# Tuning a minibinder against a Fulvivirga beta-flower protein

The target was a 5-fold beta-flower protein from Fulvivirga, or possibly one domain of it.

Target sequence: MIEVKNNSGQVLFKIENNTLTNNQGQELLFLDDGTVKNAGGRTLLTINGKDAISIMDDKPIISCVDGNIINLSGQVIGKVEGATTQEEMTFGAGGYILLA

Starting binder sequence: QKEKVEKLLRKLLDALEKVIQEASSSDDEDTQEVDLKTFKKLVKEVRDIAPDDKKVKEIITSYIILFFRFLFRV

Structure prediction before any mutation:
């Protein structure tokens, strides 16, 4: 069970089976072979290591380093806990910046 | 050069406002693809002119996130 938390420790999203859900159980984002897709199947982000890359300009919009969700200004804005791979961590960070 | 960047950022904001307005009334996939292509073109133009401007980079990133939220209903 992977949890995406804000800096107050509130769980905002959960990730299971490459699917990110909110606290209402809605499936919002899907991890598919290094891409982040919405429920309609549209690719929004690609994952390149620690960075989630926007399809709009192929530039990073958010990063995850050791579970810390880091914005472009270098601020830690949340945390991904329980992930076993970098891809899962970066997916969680991508979900945070898109949905929170 | 600054005038050109400001003009492009205004066009980008106008494109975003159109998407926000349409989010309440339209799910047409063809309209979404036109809006996506228009937005991507403008983002590329701004980045090409002001590649190292930190304030411009932050503005673009903010507009991209809003675009995703309203057009793709994330």
């Amino acid at each position: 069970m992977i949890e995406v938390k804000n800096n107050s420790g509130q769980v905002l999203f959960k990730i299971e089976n490459n699917t990110l859900t909110n606290n209402q159980g809605q499936e919002l984002l899907f991890l598919d072979d290094g891409t982040v897709k919405n429920a309609g199947g549209r690719t929004l982000l690609t994952i390149n290591g620690k960075d989630a890359i926007s399809i709009m300009d192929d530039k990073p919009i958010i990063s995850c380093v050791d579970g810390n969700i880091i914005n472009l200004s270098g601020q830690v804005i949340g945390k991904v806990e329980g992930a076993t791979t970098q891809e899962e961590m970066t997916f969680g960070a991508g979900g945070y910046i898109l949905l929170a | 050069q600054k005038e050109k960047v400001e003009k492009l950022l205004r066009k980008l904001l106008d494109a975003l406002e159109k998407v926000i307005q349409e989010a309440s009334s339209s799910d047409d996939e063809d309209t979404q693809e036109v809006d996506l292509k228009t937005f991507k073109k403008l983002v590329k133009e701004v980045r090409d002119i002001a590649p190292d401007d930190k304030k411009v980079k932050e503005i673009i990133t903010s507009y991209i996130i809003l675009f995703f939220r309203f057009l793709f209903r994330v």

All structures and binding effects described here were predicted by computation, not measured at the bench.

## 1. T61L + V74W

Binder T61, in helix 3, lay against target I61 and L72, while the terminal V74 nestled among target L29, L44, L98 and L99. With these substitutions present, the binder's hold was predicted to loosen. L61 kept the same partners, but W74 found no stable contact, perhaps because tryptophan was too bulky for that hydrophobic patch.

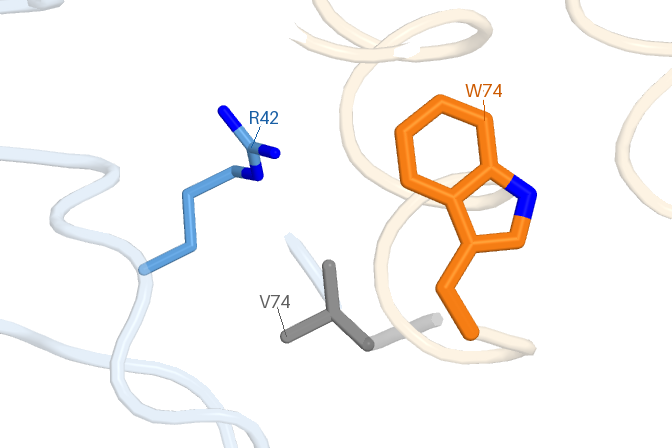
V74W near target R42, with the old binder overlaid on the new pose, the old side chain gray, the new one orange and target residues blue. The close-ups each come from a single predicted structure, whose polar contacts are dashed; the text goes by what most predictions agree on, which may be fewer bonds.

## 2. F68L + F72V

In helix 3, binder F68 touched target L44, I55, M56 and L98; F72 met target R42 and L44 and hydrogen-bonded through its backbone to N38. The computed verdict was no real difference, so the starting design remained the current lead. L68 traded I55 for S54, V72 moved onto target L29, L44, L98 and L99, and binder L71 took over the N38 bond. This rearrangement may have compensated for the lost rings.

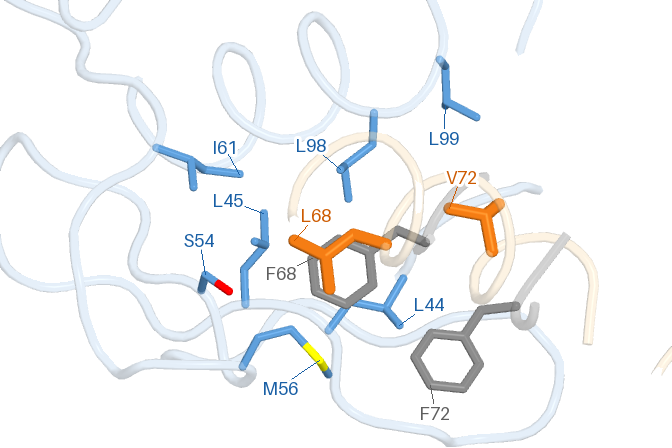
F68L + F72V with target L44, S54, M56, L98 and nearby residues.

## 3. F68Y + F72S

The same binder phenylalanines, which shared target L44, now became tyrosine and serine. This left the predicted hold far looser than the current lead's. The mutant could not be placed reliably on the target, so its contacts were unknown. Bringing hydroxyls to a greasy surface was a plausible cause.

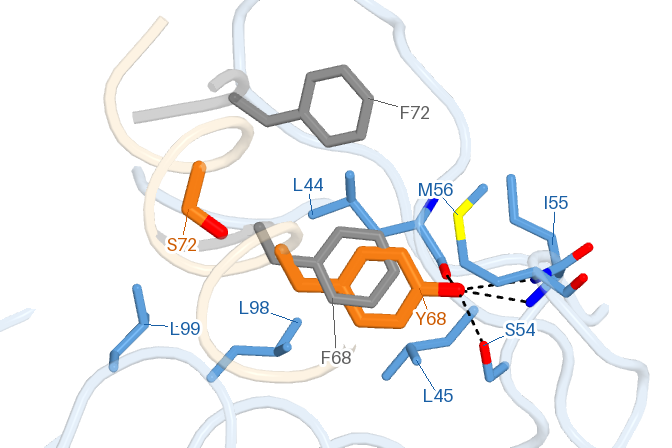
F68Y + F72S with target L44, I55, M56, L98 and nearby residues.

## 4. I64M + F67W

Binder I64 and F67, both in helix 3, rested on target M56. With the pair substituted, binding was expected to weaken. Both replacements still touched M56, and M64 also reached target S54 and D57. The contacts did not explain the setback, though extra bulk might have crowded M56.

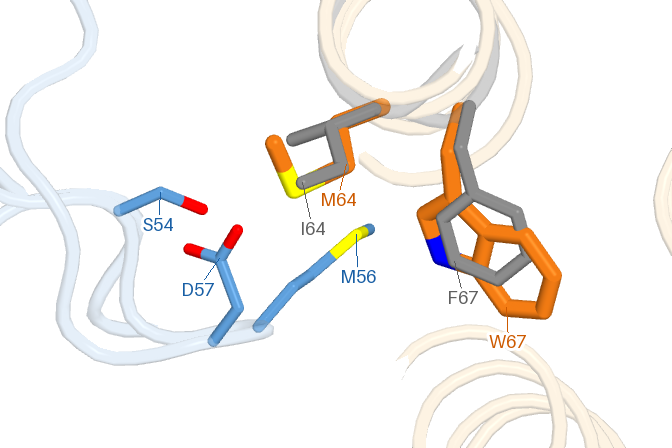
I64M + F67W with target S54, M56 and D57.

## 5. R47H + L71V

Binder R47, in helix 2, formed a salt bridge with target D57 and leaned on K59; L71, in helix 3, had no lasting target contact. The prediction came out better, and this mutant became the current lead. H47 kept both partners, now hydrogen-bonding to D57, while V71 stayed out of contact. Histidine may have avoided placing a positive charge beside K59, but neither substitution was tested alone.

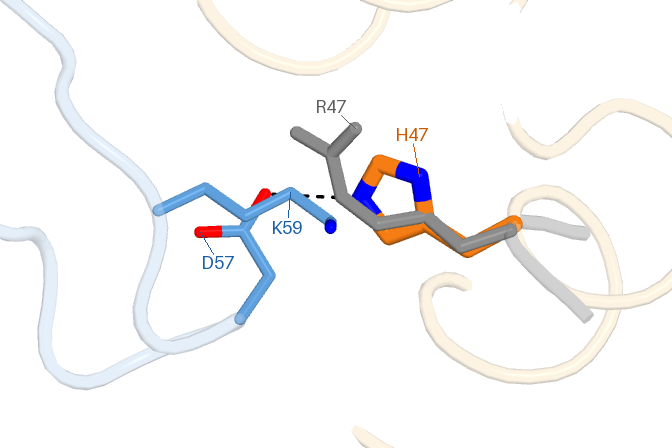
R47H with target D57 and K59.

## 6. K57S + F72V

Binder K57, in helix 3, paired with the charge of target D57 and touched K59 and L72; binder F72 met target N38, R42 and L44. The substitutions left the modelled grip looser. S57 lost the salt bridge and only grazed L72. V72 kept its partners with a smaller surface, without the relocation seen in mutant 2. Either loss could have mattered.

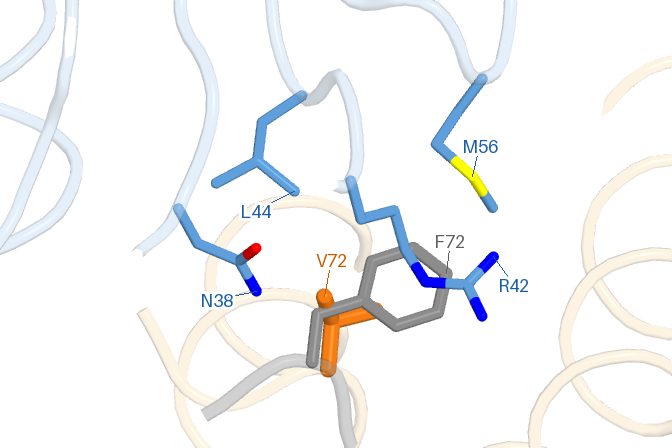
F72V with target N38, R42, L44 and M56.

## 7. K54R + F72N

Binder K54, in helix 3, brushed target L72 and S73, while F72 covered target R42 and L44. Given these substitutions, the hold was predicted to slacken. R54 remained peripheral. N72 kept its backbone bond to target N38 and touched L44, but left R42, which also lost its salt bridge to binder E33. A small polar amide probably covered this surface poorly.

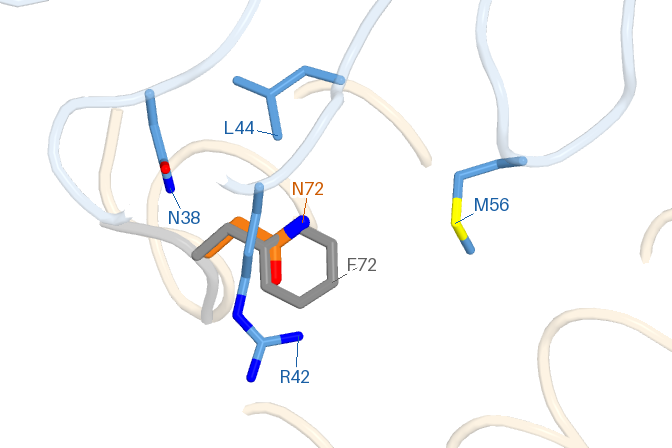
F72N with target N38, R42, L44 and M56.

## 8. Q1S + F67V

Binder Q1, at the N-terminus, had no persistent target contact, and F67 sat against target M56. The computed call was an improvement, and this mutant became the current lead, retaining R47H + L71V. S1 stayed uninvolved and V67 only skimmed M56, but binder F68 gained target L45 and S54, and binder I64 gained target D57. Removing a ring may have let these neighbors settle closer, although Q1S could also have contributed.

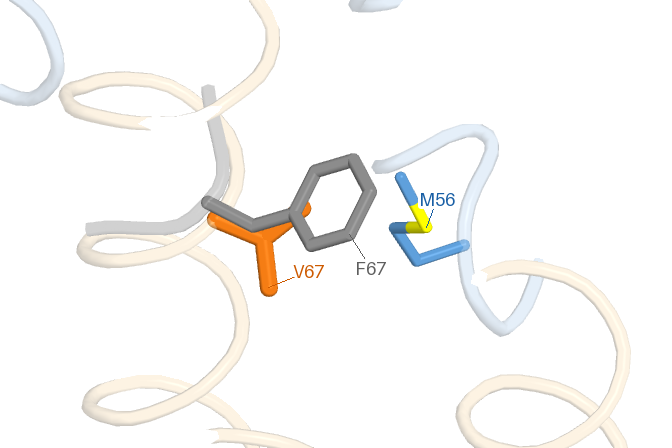
F67V with target M56.

## 9. I64V + F72V

Binder I64 now touched target M56 and D57, and F72 spanned target R42, L44 and M56 while bonding to N38. Shortening both left the predicted hold much looser. V64 kept only M56, V72 kept only L44, and binder F39 also came away from M56. The smaller side chains apparently left this region underpacked.

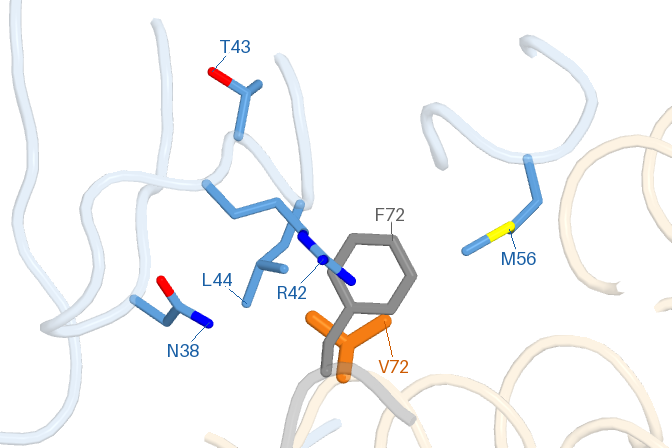
F72V with target N38, R42, T43, L44 and M56.

## 10. R69L + F72L

Binder R69, in helix 3, hydrogen-bonded to the backbone of target I97 and L98; F72 lay across target R42, L44 and M56. With leucine at both positions, binding was expected to weaken sharply. L69, whose side chain cannot hydrogen-bond, merely brushed L98, and L72 lost M56. Losing both anchors together probably outweighed gains elsewhere, such as binder K54 bonding to the backbone of target S73.

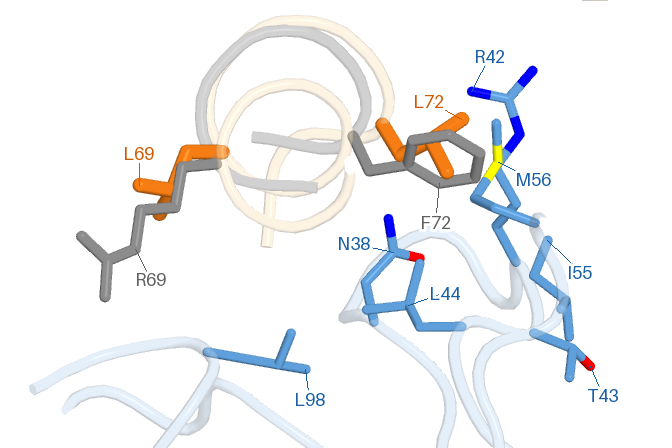
R69L + F72L with target N38, R42, L44, M56, L98 and nearby residues.

## 11. I60R + F68L

Binder I60, in helix 3, only grazed target D57, whereas F68 contacted target L44, L45, S54, I55, M56 and L98. The predicted result was worse. R60 formed a salt bridge with D57, but binder H47 lost that partner, suggesting competition. L68 gave up L45, S54 and I55, this time without the extensive rearrangement of mutant 2.

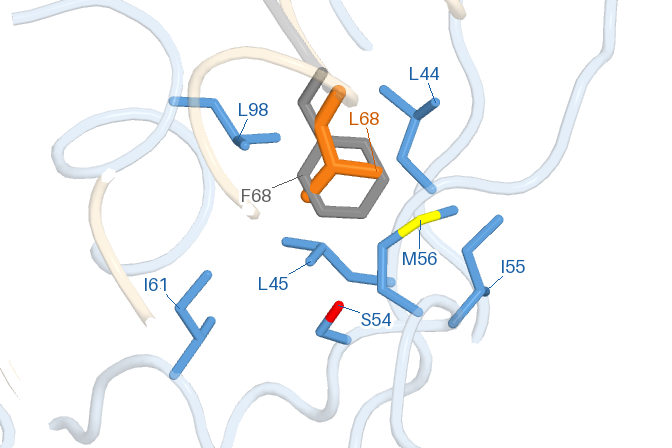
F68L with target L44, L45, S54, I55, M56, I61 and L98.

## 12. L36K + F68I

Binder L36, in helix 2, shared target M56 with the broadly engaged F68. This pair of substitutions left the computed grip far looser. K36 made no stable contact, I68 retained only target L44 and L98, and binder V74 slipped off L44. Uncovering the hydrophobic M56 from both helices was a likely cost.

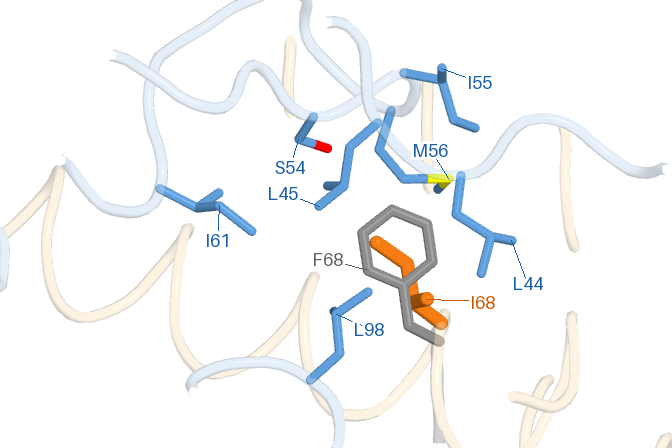
F68I with target L44, L45, S54, I55, M56, I61 and L98.

## 13. V43R + F72Y

Binder V43, in helix 2, rested against target D57, and F72 against target R42, L44 and M56. With these substitutions in place, the hold was predicted to loosen greatly. R43 made a salt bridge with D57 and touched target K59, while binder H47 again lost D57. Y72 lost M56. Displacing the histidine, adding a hydroxyl to the ring, or both might have been responsible.

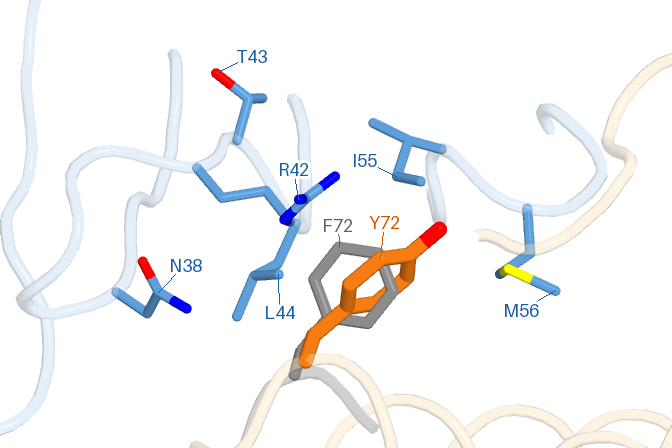
F72Y with target N38, R42, T43, L44, I55 and M56.

## 14. K54D + R69K

Binder K54 touched target S73, and R69 bonded to the backbone of target I97 and L98. The computed verdict was about even, and the current lead stood. D54 lost contact and K69 only brushed L98, while binder V67 settled onto target M56. Neither original contact therefore seemed indispensable, casting doubt on R69L as the main cause in mutant 10.

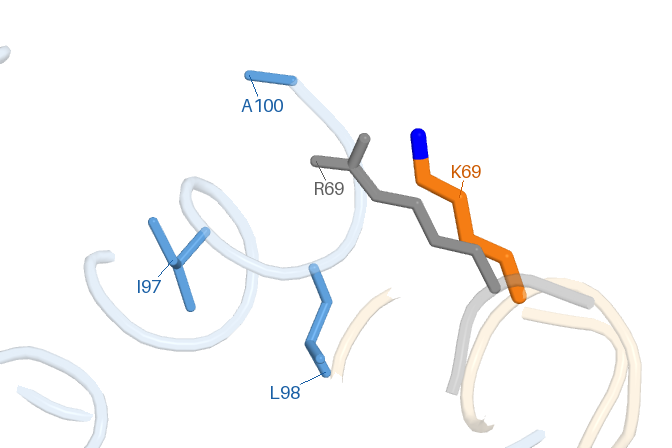
R69K with target I97, L98 and A100.

## 15. K40M + K57Y

Binder K40, in helix 2, lay on target M56, while K57 by now only grazed target L72. The substitutions left the predicted hold much as it was, and were not kept. M40 preserved the M56 contact, plausibly mimicking lysine's hydrocarbon stem. Y57 met target K59 and L72 and hydrogen-bonded to the P60 backbone, without evident net benefit.

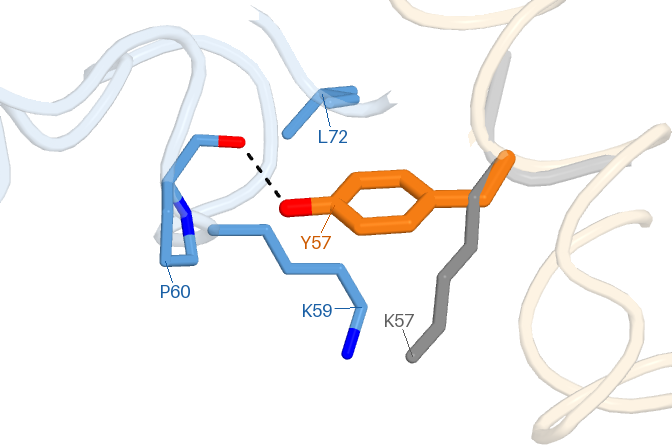
K57Y with target K59, P60 and L72.

## 16. E58P + F68L

Binder E58, in helix 3, hydrogen-bonded to target S73, and F68 covered the patch around target L44 and M56. With both replaced, binding was expected to weaken. P58 lost contact, L68 again shed target L45, S54 and I55, and binder V74 left target L44 and L99. Thinner packing was a likely cause, and proline may also have disturbed the helix.

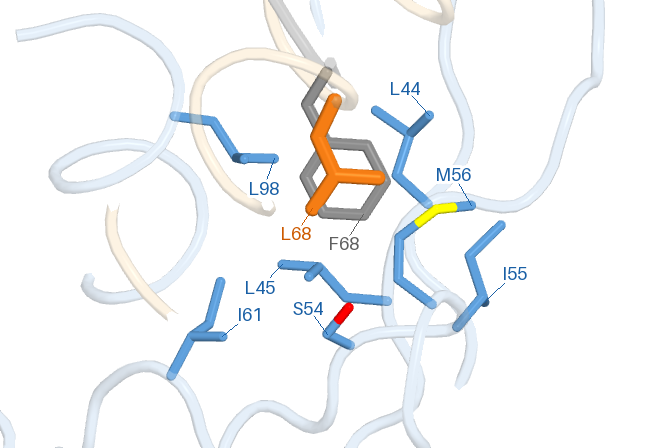
F68L with target L44, L45, S54, I55, M56, I61 and L98.

## 17. F39Y + E58K

Binder F39, in helix 2, touched target M56, and E58 bonded to target S73. The prediction came out worse. Y39 still met M56 and K58 still bonded to S73, so the contacts offered no explanation.

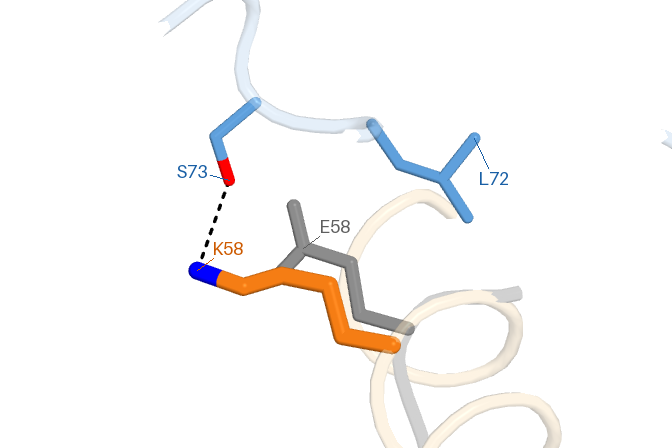
E58K with target L72 and S73.

## 18. H47Y + E58G

Binder H47 hydrogen-bonded to target D57 and touched K59, while E58 engaged target S73. This mutant left the modelled grip essentially unchanged and was not carried forward. Y47 reproduced the histidine's contacts, suggesting that either hydrogen-bonding ring could serve. G58 lost S73, so that bond appeared dispensable, unless the tyrosine offset its loss.

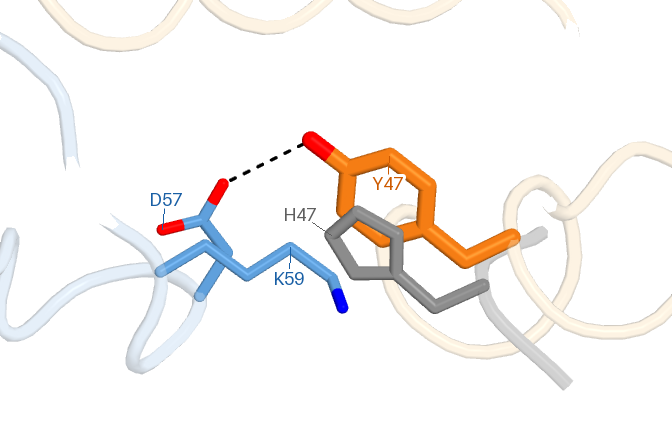
H47Y with target D57 and K59.

## 19. T61M + F72S

Binder T61 sat against target I61 and L72, and F72 engaged target N38, R42, L44 and M56. With these substitutions present, the hold was predicted to loosen drastically. M61 kept its partners, but S72 only skimmed target N38, L44 and L99. Binder V71 picked up N38 and R42, yet V74 lost L44. Serine probably left too much hydrophobic surface uncovered.

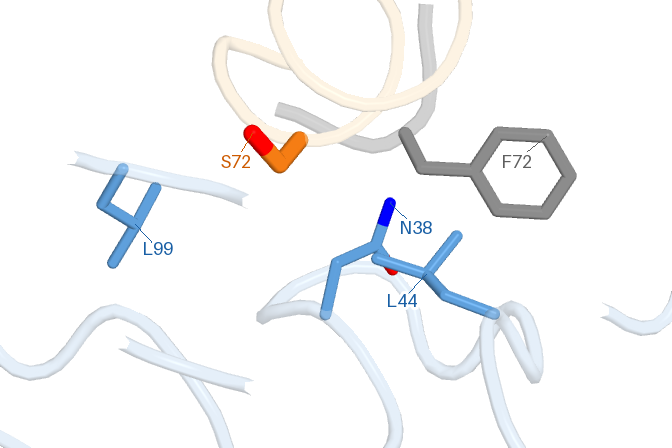
F72S with target N38, L44 and L99, the old binder overlaid on the new pose.

## The best design

Mutant 8, carrying Q1S + R47H + F67V + L71V, was the best overall. It was predicted to bind far better than the starting design, with a confidently modelled interface.

Final binder sequence: SKEKVEKLLRKLLDALEKVIQEASSSDDEDTQEVDLKTFKKLVKEVHDIAPDDKKVKEIITSYIILVFRFVFRV

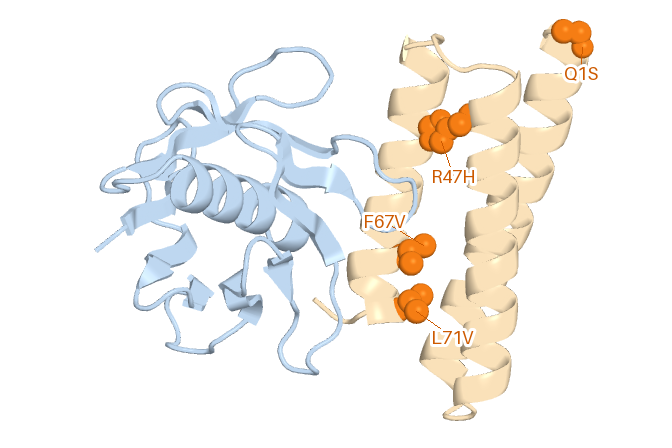
The whole final complex, with the target pale blue, the binder pale orange and side chains that differ from the start as orange spheres.

## What this target wants from a binder

The predictions favored hydrophobic coverage of target L44, M56 and L98, led by binder F68 and F72. Every mutant that replaced either ring fared worse, except the one that replaced both and rearranged. Binder L36, F39, K40 and I64 supplied further nonpolar surface around target M56, while a compact V74 suited target L29, L44 and L99. The small V67 accompanied broader packing by F68.

At target D57 and K59, the predictions favored a hydrogen-bonding ring at binder position 47, either histidine or tyrosine, beside V43. Binder T61 and I65 covered target I61, L72 and I97, whereas the contacts of binder K54, E58 and R69 looked more negotiable.

Because substitutions always came in pairs, individual blame remained an inference. Still, the predictions argued against polar residues at binder positions 68 and 72, tryptophan at 67 or 74, lysine at 36, and arginines at 43 or 60 that took target D57 away from binder H47.